The target is catechol O-methyltransferase from Archelosauria: AVLPGVFRTGEDRALGNRPQGTNTPLTVLELGTYCGYATILMAQCLPMGARLYTVEMDPRNAAVAEKVIRLAGFDEDTVELIVGASEEVIPQLKEKHGLLKADFVFMDHWKRCYLRDLQLLEAHGLLLEGATIVADNVVFPGAPHFLQYVKTCGKYQCKMHRTSLEYFRAIPDGMAELTYTGLD

The starting design was a 70-residue helical minibinder: VDFFDFDFFDFLDFSDLEEVLRKLSEMLKELLDLIDEAADSGDIEKLREAMRHFNFISSMFLYYYEKLNQ

Backbone model:
């Protein structure tokens, strides 16, 4: 429920931040495809020419996600599924897959990997200034080292969205929405 | 078919995290097969529901996997 709204807000900011006279395509990166559910939710909101890269480590999940994404009408020029561990894929995104900078990143994979992978994105220059990074399940199951870093490192504005687990509504959770400042 | 009735949650013994992970893994395999079948048959309502369940069970699996390995 929260993701579609945050995604559309992030798209509006990214498009509004474009220098006049440029048509740089909107680029989205998802870490953790699973069965493609969030992938399709975001893809349905993409403007023409935009590109979504989604990374899934489990090849069985990836095979089903590929089928479902294509059934939903999204071709490989719009949604590219990459099978592999995020720590191996992220360093290859520019050279192998042509992802120069991401306007929007959605993290919903292994929570202990959130900080490592964010820092890999930073180190490889993959974040556009003003990019939105959304990390799901940061309270349950939790990503405390990730939250500490983004709140204290000085590179992000951080906004928390209250959520609950879909079938355990009594269990509070959260989705972190970050804006990458690119500055010290 | 009813993965989320009360009997499911009574069935999980959280004192044995390895058994919880095994049960969740088996559920994920079954849900993935259901998604694949629903996609082939074009049953959109079944597909949407199965995908939502898969996403939730995946989150639970990751949570307990991380707890076991802390």
């Amino acid at each position: 429920a929260v993701l579609p709204g945050v995604f559309r807000t992030g798209e509006d900011r990214a498009l509004g931040n474009r220098p006049q006279g440029t048509n740089t395509p909107l680029t989205v990166l998802e870490l953790g495809t699973y069965c493609g559910y969030a992938t399709i939710l975001m893809a349905q909101c993409l403007p023409m020419g935009a590109r979504l890269y989604t990374v899934e480590m489990d090849p069985r999940n990836a095979a089903v996600a590929e089928k479902v994404i294509r059934l939903a009408g999204f071709d490989e020029d719009t949604v590219e599924l990459i099978v592999g561990a995020s720590e191996e894929v992220i360093p290859q995104l520019k050279e192998k897959h042509g992802l120069l900078k991401a306007d929007f990143v959605f993290m919903d994979h292994w929570k202990r990997c959130y900080l490592r992978d964010l820092q890999l994105l930073e180190a490889h220059g993959l974040l556009l200034e003003g990019a939105t990074i959304v990390a799901d399940n940061v309270v349950f199951p939790g990503a405390p080292h990730f939250l500490q870093y983004v709140k204290t490192c000085g590179k992000y504005q951080c906004k928390m969205h209250r959520t609950s687990l879909e079938y355990f509504r009594a269990i509070p959770d959260g989705m972190a929405e970050l804006t990458y400042t690119g500055l010290d | 078919v009813d993965f989320f009735d009360f009997d499911f949650f009574d069935f999980l013994d959280f004192s044995d995290l390895e058994e919880v992970l095994r049960k969740l893994s088996e559920m994920l395999k079954e849900l993935l097969d259901l998604i694949d079948e629903a996609a082939d048959s074009g049953d959109i309502e079944k597909l949407r529901e199965a995908m939502r369940h898969f996403n939730f069970i995946s989150s639970m699996f990751l949570y307990y996997y991380e707890k076991l390995n802390q």

The target's site combines helical residues, including Tyr37, Arg60, Val64, Lys67 and Lys111, with loops bearing Tyr34, Asp108, Trp110, Phe140, Glu166 and Tyr167. All structures and changes in binding here were predicted, not measured. Every substitution was in the binder, which began without a reliably modelled position on the target.

## Candidate 1

Alanine 39 to methionine with leucine 47 to glutamate was predicted to be unfavorable for binding. These positions, in helices 2 and 3, had no dependable placement before or after, so contacts could not explain the drop.

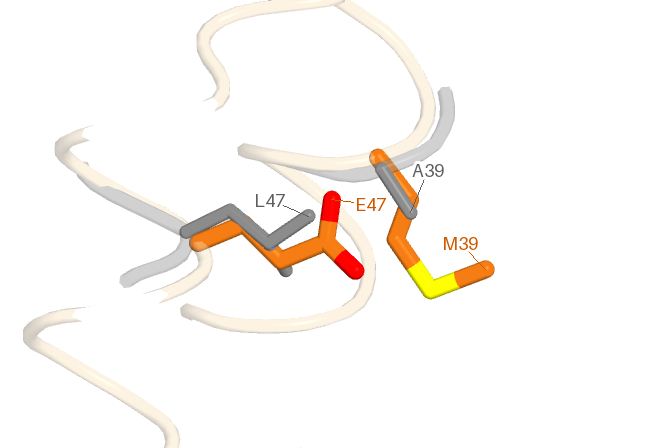
Alanine 39 to methionine and leucine 47 to glutamate, with the old binder overlaid on the new pose, old side chains gray, new ones orange, and no target residue (otherwise blue) close enough to draw. Throughout, dashed lines are the polar contacts of just the one model drawn; the text goes by what most predictions agree on, which may be fewer bonds.

## Candidate 2

Swapping phenylalanine 9 to tryptophan, leucine 32 to phenylalanine and phenylalanine 54 to tyrosine gave a weaker predicted binder. Each helix received a larger side chain, but the pose remained uncertain and the cause unclear.

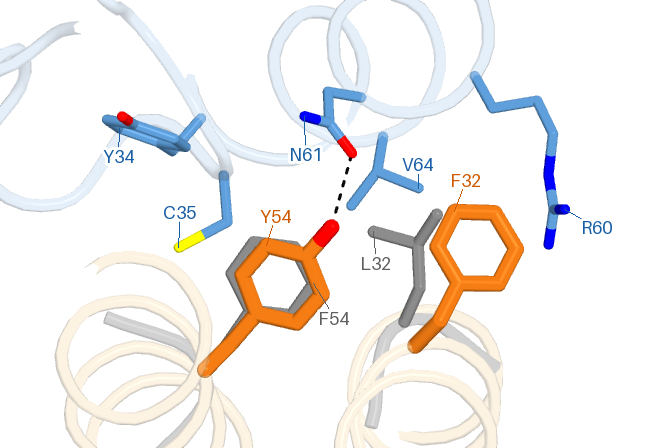
Leucine 32 to phenylalanine and phenylalanine 54 to tyrosine, with target Tyr34, Cys35, Arg60, Asn61 and Val64.

## Candidate 3

For alanine 39 to isoleucine, the call was that predicted binding went down. This added branched bulk to helix 2, again without a trustworthy pose to interpret. The starting design remained the running best.

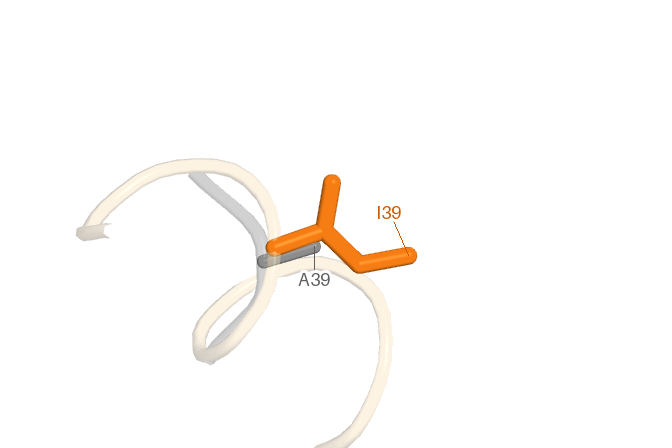
Alanine 39 to isoleucine, with the old binder overlaid on the new pose.

## Candidate 4

Histidine 53 to leucine pushed predicted binding upward. A credible pose emerged, with this helix 3 leucine against target Tyr167. A nonpolar side chain probably suited that aromatic ring better than the more polar histidine. This became the running best.

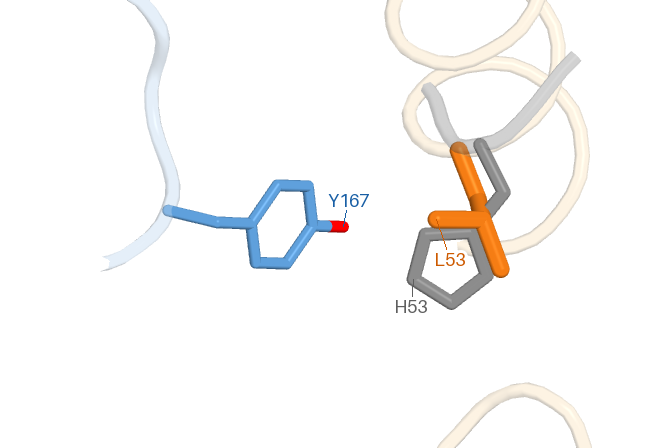
Histidine 53 to leucine, with target Tyr167.

## Candidate 5

Aspartate 33 to lysine was unfavorable for computed binding. The helix 2 aspartate had formed a salt bridge with target Arg60, whereas lysine found no lasting partner. Reversing the charge beside an arginine was the likely cost.

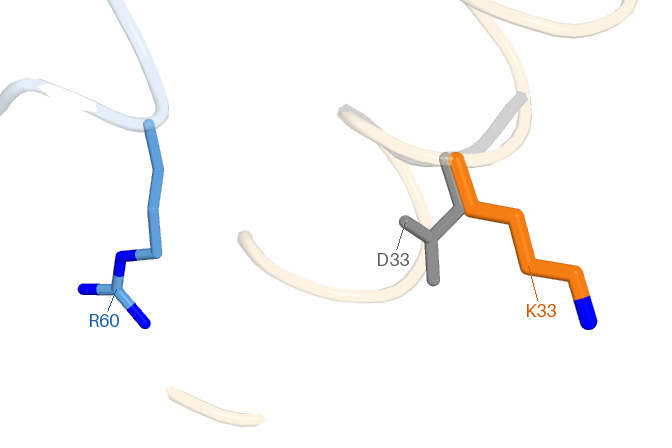
Aspartate 33 to lysine, with target Arg60.

## Candidate 6

With phenylalanine 54 to histidine, asparagine 55 to lysine and tyrosine 63 to phenylalanine, all in helix 3, the binder ended up stronger in the prediction. Phe54 had touched target Tyr34, Cys35 and Asn61; histidine kept Cys35 and hydrogen-bonded to Asn61. Asn55 had rested on target Tyr37, whereas lysine lay along Tyr34 and formed a salt bridge with Asp108. Phe63, like the tyrosine, sat against target Phe140 and Pro141.

The new polar pairings plausibly helped, but contacts also shifted elsewhere and no single substitution could be credited. All three were carried forward.

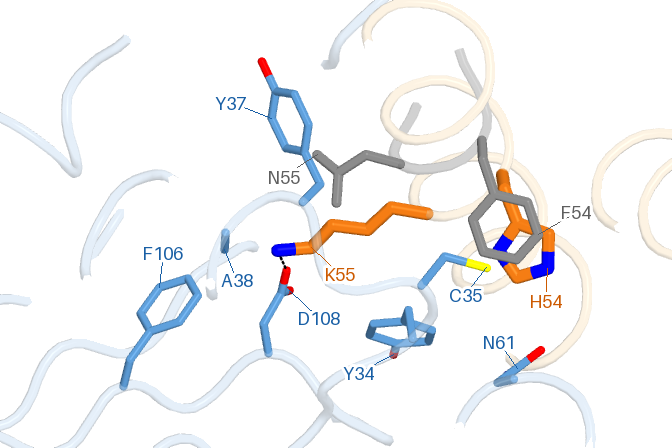
Asparagine 55 to lysine and phenylalanine 54 to histidine, with target residues including Tyr34, Cys35, Asn61 and Asp108.

## Candidate 7

For arginine 52 to threonine with methionine 60 to valine, both in helix 3, predicted binding was sharply down. Arginine had leaned on target Tyr37, formed a salt bridge with Glu166 and hydrogen-bonded to Tyr167. Threonine only grazed the first two, and valine lost methionine's faint contact with target Phe140. Shorter side chains may have left gaps, and several other contacts vanished too.

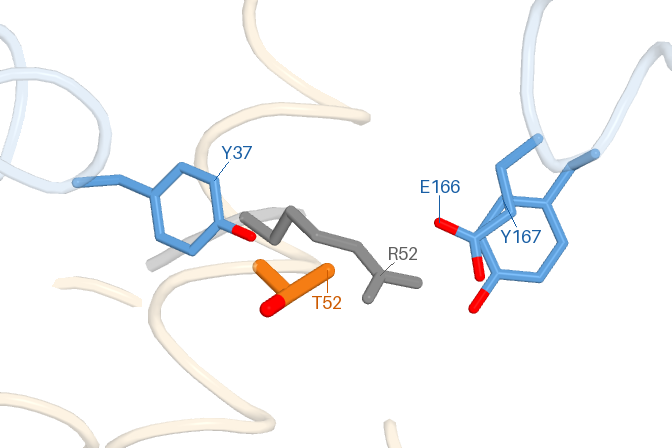
Arginine 52 to threonine, with target Tyr37, Glu166 and Tyr167.

## Candidate 8

Tyrosine 65 to tryptophan left predicted binding essentially where it was. Either ring, late in helix 3, lay against target Trp110, so the larger one apparently added little. Tyrosine stayed.

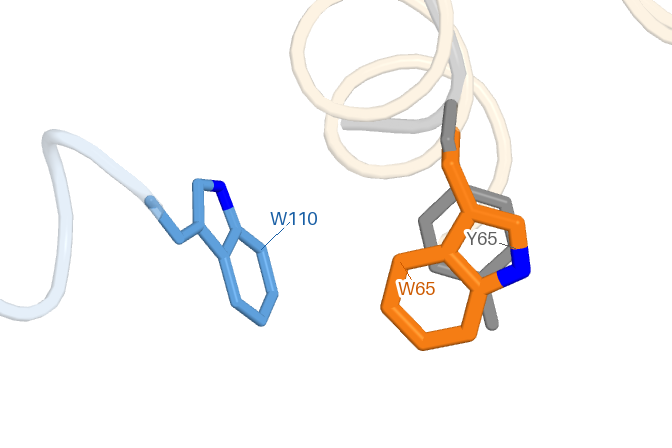
Tyrosine 65 to tryptophan, with target Trp110.

## Candidate 9

Phenylalanine 11 to alanine, leucine 32 to aspartate and arginine 52 to lysine were together predicted to be highly unfavorable. The binder no longer had a reliable pose. Leu32 had covered target Arg60 and Val64, and Arg52 had engaged Tyr37, Glu166 and Tyr167. Phe11, in helix 1, had no consistent target contact but may have supported the fold. Any of the three could have been responsible.

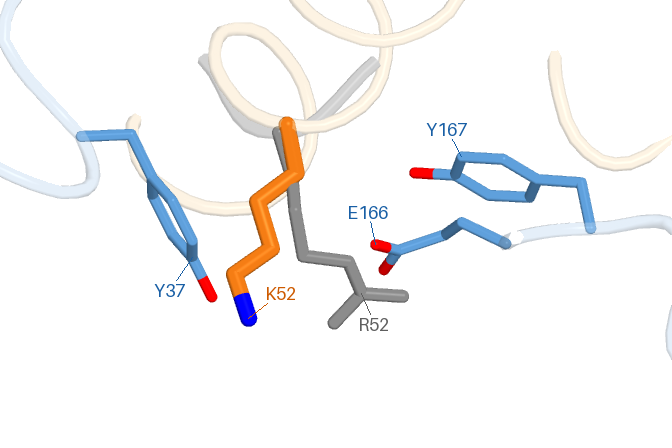
Arginine 52 to lysine, overlaid on the earlier pose, with target Tyr37, Glu166 and Tyr167.

## Candidate 10

Swapping aspartate 36 to glutamate and leucine 62 to glutamine produced a stronger predicted binder. In helix 2, the longer glutamate preserved the salt bridge to target Lys67 and also reached Val64. In helix 3, glutamine kept leucine's contact with target Trp110 and added a hydrogen bond to Tyr34. Either addition could have helped, and both substitutions entered the running best.

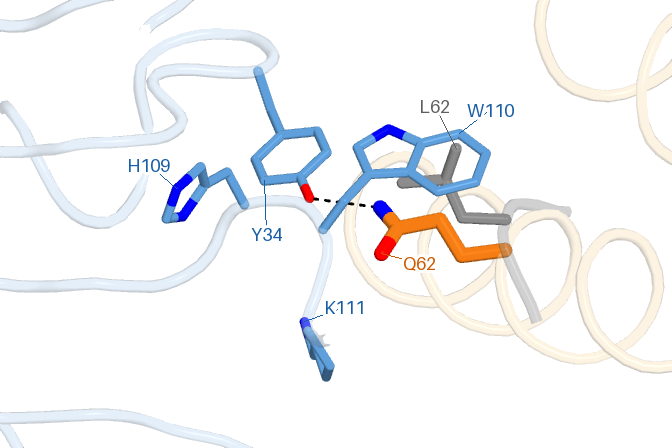
Leucine 62 to glutamine, with target Tyr34, His109, Trp110 and Lys111.

## Candidate 11

For alanine 39 to serine, arginine 52 to phenylalanine and glutamine 62 to glycine, computed binding was far down. Serine, like alanine, only brushed target Leu71. Phenylalanine spread across target Tyr37, Leu165, Glu166 and Tyr167 but gave up the Glu166 salt bridge. Glycine lost the hydrogen bond to target Tyr34 and most contact with Trp110, and may have loosened helix 3. Binder Leu53 and Phe56 also came off target Tyr167, so the wider reach at 52 came with losses around it.

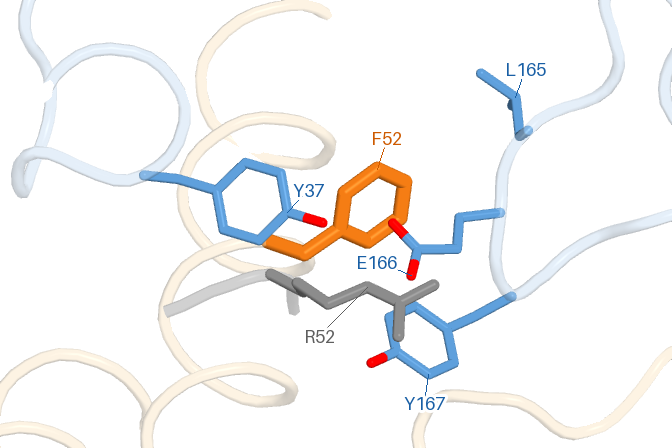
Arginine 52 to phenylalanine, with target Tyr37, Leu165, Glu166 and Tyr167.

## Candidate 12

Arginine 52 to isoleucine with glutamine 62 to glutamate moved predicted binding upward. Isoleucine rested against target Tyr37 and Glu166 without arginine's salt bridge, showing that this bridge was dispensable here. Glutamate stayed on target Trp110 and traded the Tyr34 hydrogen bond for a salt bridge to Lys111 and a hydrogen bond to its backbone. That acid–base pairing may have driven the gain, though it was not isolated. Both substitutions were kept.

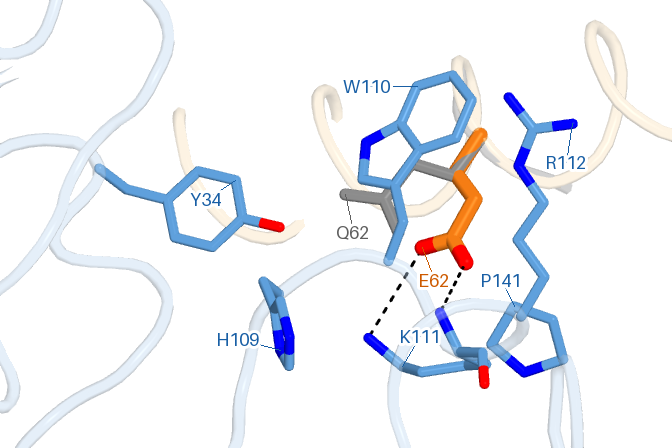
Glutamine 62 to glutamate, with target residues including Tyr34, Trp110 and Lys111.

## Candidate 13

Phenylalanine 9 to leucine was neutral for predicted binding. The helix 1 phenylalanine had no persistent target contact, and leucine merely skimmed target Phe168, seemingly too little to matter. Phenylalanine was retained.

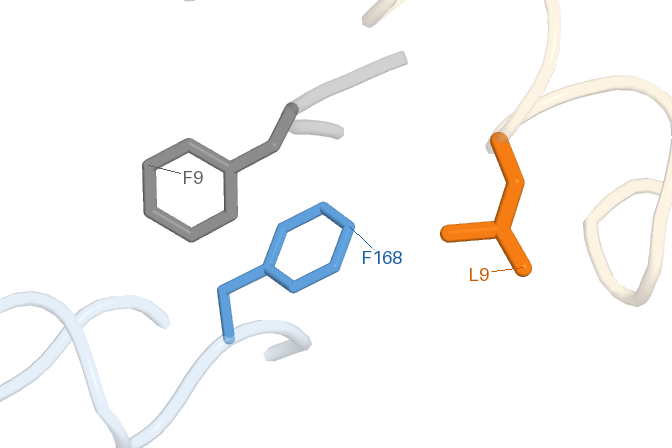
Phenylalanine 9 to leucine, with the old binder overlaid on the new pose, beside target Phe168.

## Candidate 14

With glutamate 62 to tryptophan, the binder ended up much weaker in the prediction. Tryptophan still touched target Trp110 but lost both bonds to Lys111. Binder Phe61 also left Trp110, while Phe9 gained target Phe168. This lone substitution suggested that an aromatic ring could not replace the polar anchoring, and that its bulk disturbed its neighbor.

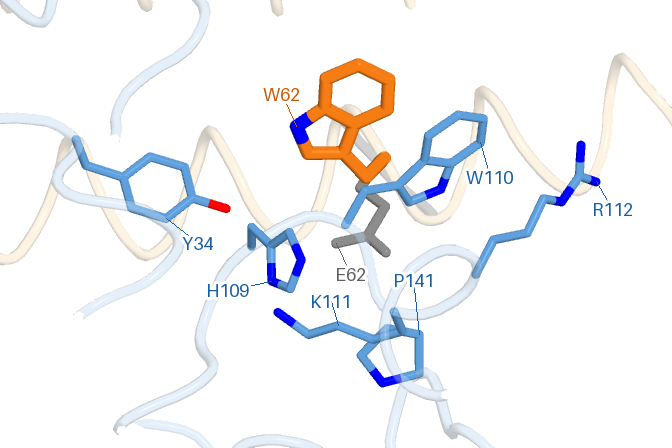
Glutamate 62 to tryptophan, with target residues including Trp110, Lys111 and Arg112.

## Candidate 15

For aspartate 10 to tyrosine, the computed call was flat. Neither side chain at this helix 1 position engaged the target consistently, which probably explains the indifference. Aspartate stayed.

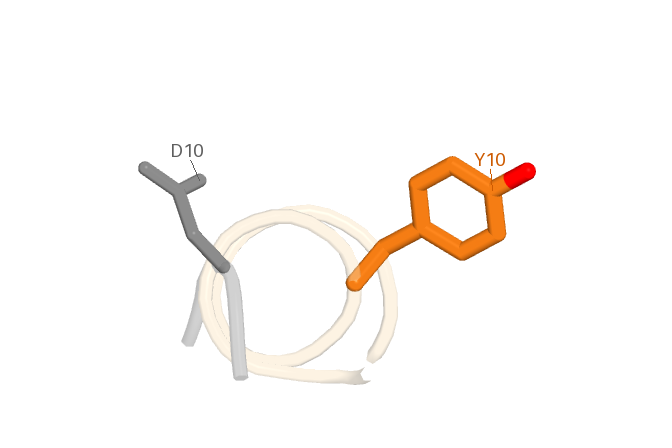
Aspartate 10 to tyrosine, with the old binder overlaid on the new pose.

## What the target wants

The overall best was candidate 12: VDFFDFDFFDFLDFSDLEEVLRKLSEMLKELLDLIEEAADSGDIEKLREAMILHKFISSMFEFYYEKLNQ

It carried Glu36, Ile52, Leu53, His54, Lys55, Glu62 and Phe63, had a confidently modelled interface, and was predicted to bind far better than the start.

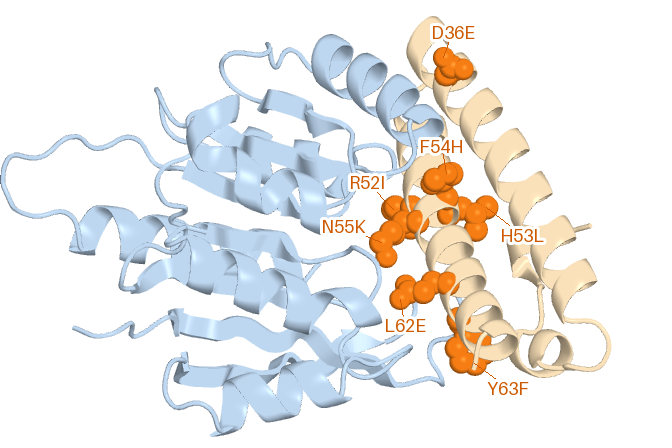
The final complex, target pale blue and binder pale orange, with side chains that differ from the start as orange spheres.

The predictions favor an interface carried mainly by helix 3, with nonpolar side chains covering the target's exposed rings. Binder Met51 and Ile52 met target Tyr37, Leu53 and Phe56 met Tyr167, Phe61 and Tyr65 met Trp110, and Phe63 met Phe140 and Pro141. Leucine at 53 was the one gain traced to a single substitution. At the flanks, binder Leu32 and Ile35 covered target Val64, while Phe4, Phe6 and Phe8 added aromatic contacts.

They also favor complementary charges: binder Glu62 with target Lys111, Lys55 with Asp108, Asp40 with Lys67, and Glu66 with Arg112. Lys55 did, however, sit close to the like charge of target Lys111.

The clearest things to avoid are lysine at binder position 33 and tryptophan at 62, along with isoleucine at 39, which was tried only before a pose emerged. Glycine at 62, aspartate at 32, and threonine, lysine or phenylalanine at 52 appeared only within combinations that fared badly, so they warrant caution but cannot be blamed individually.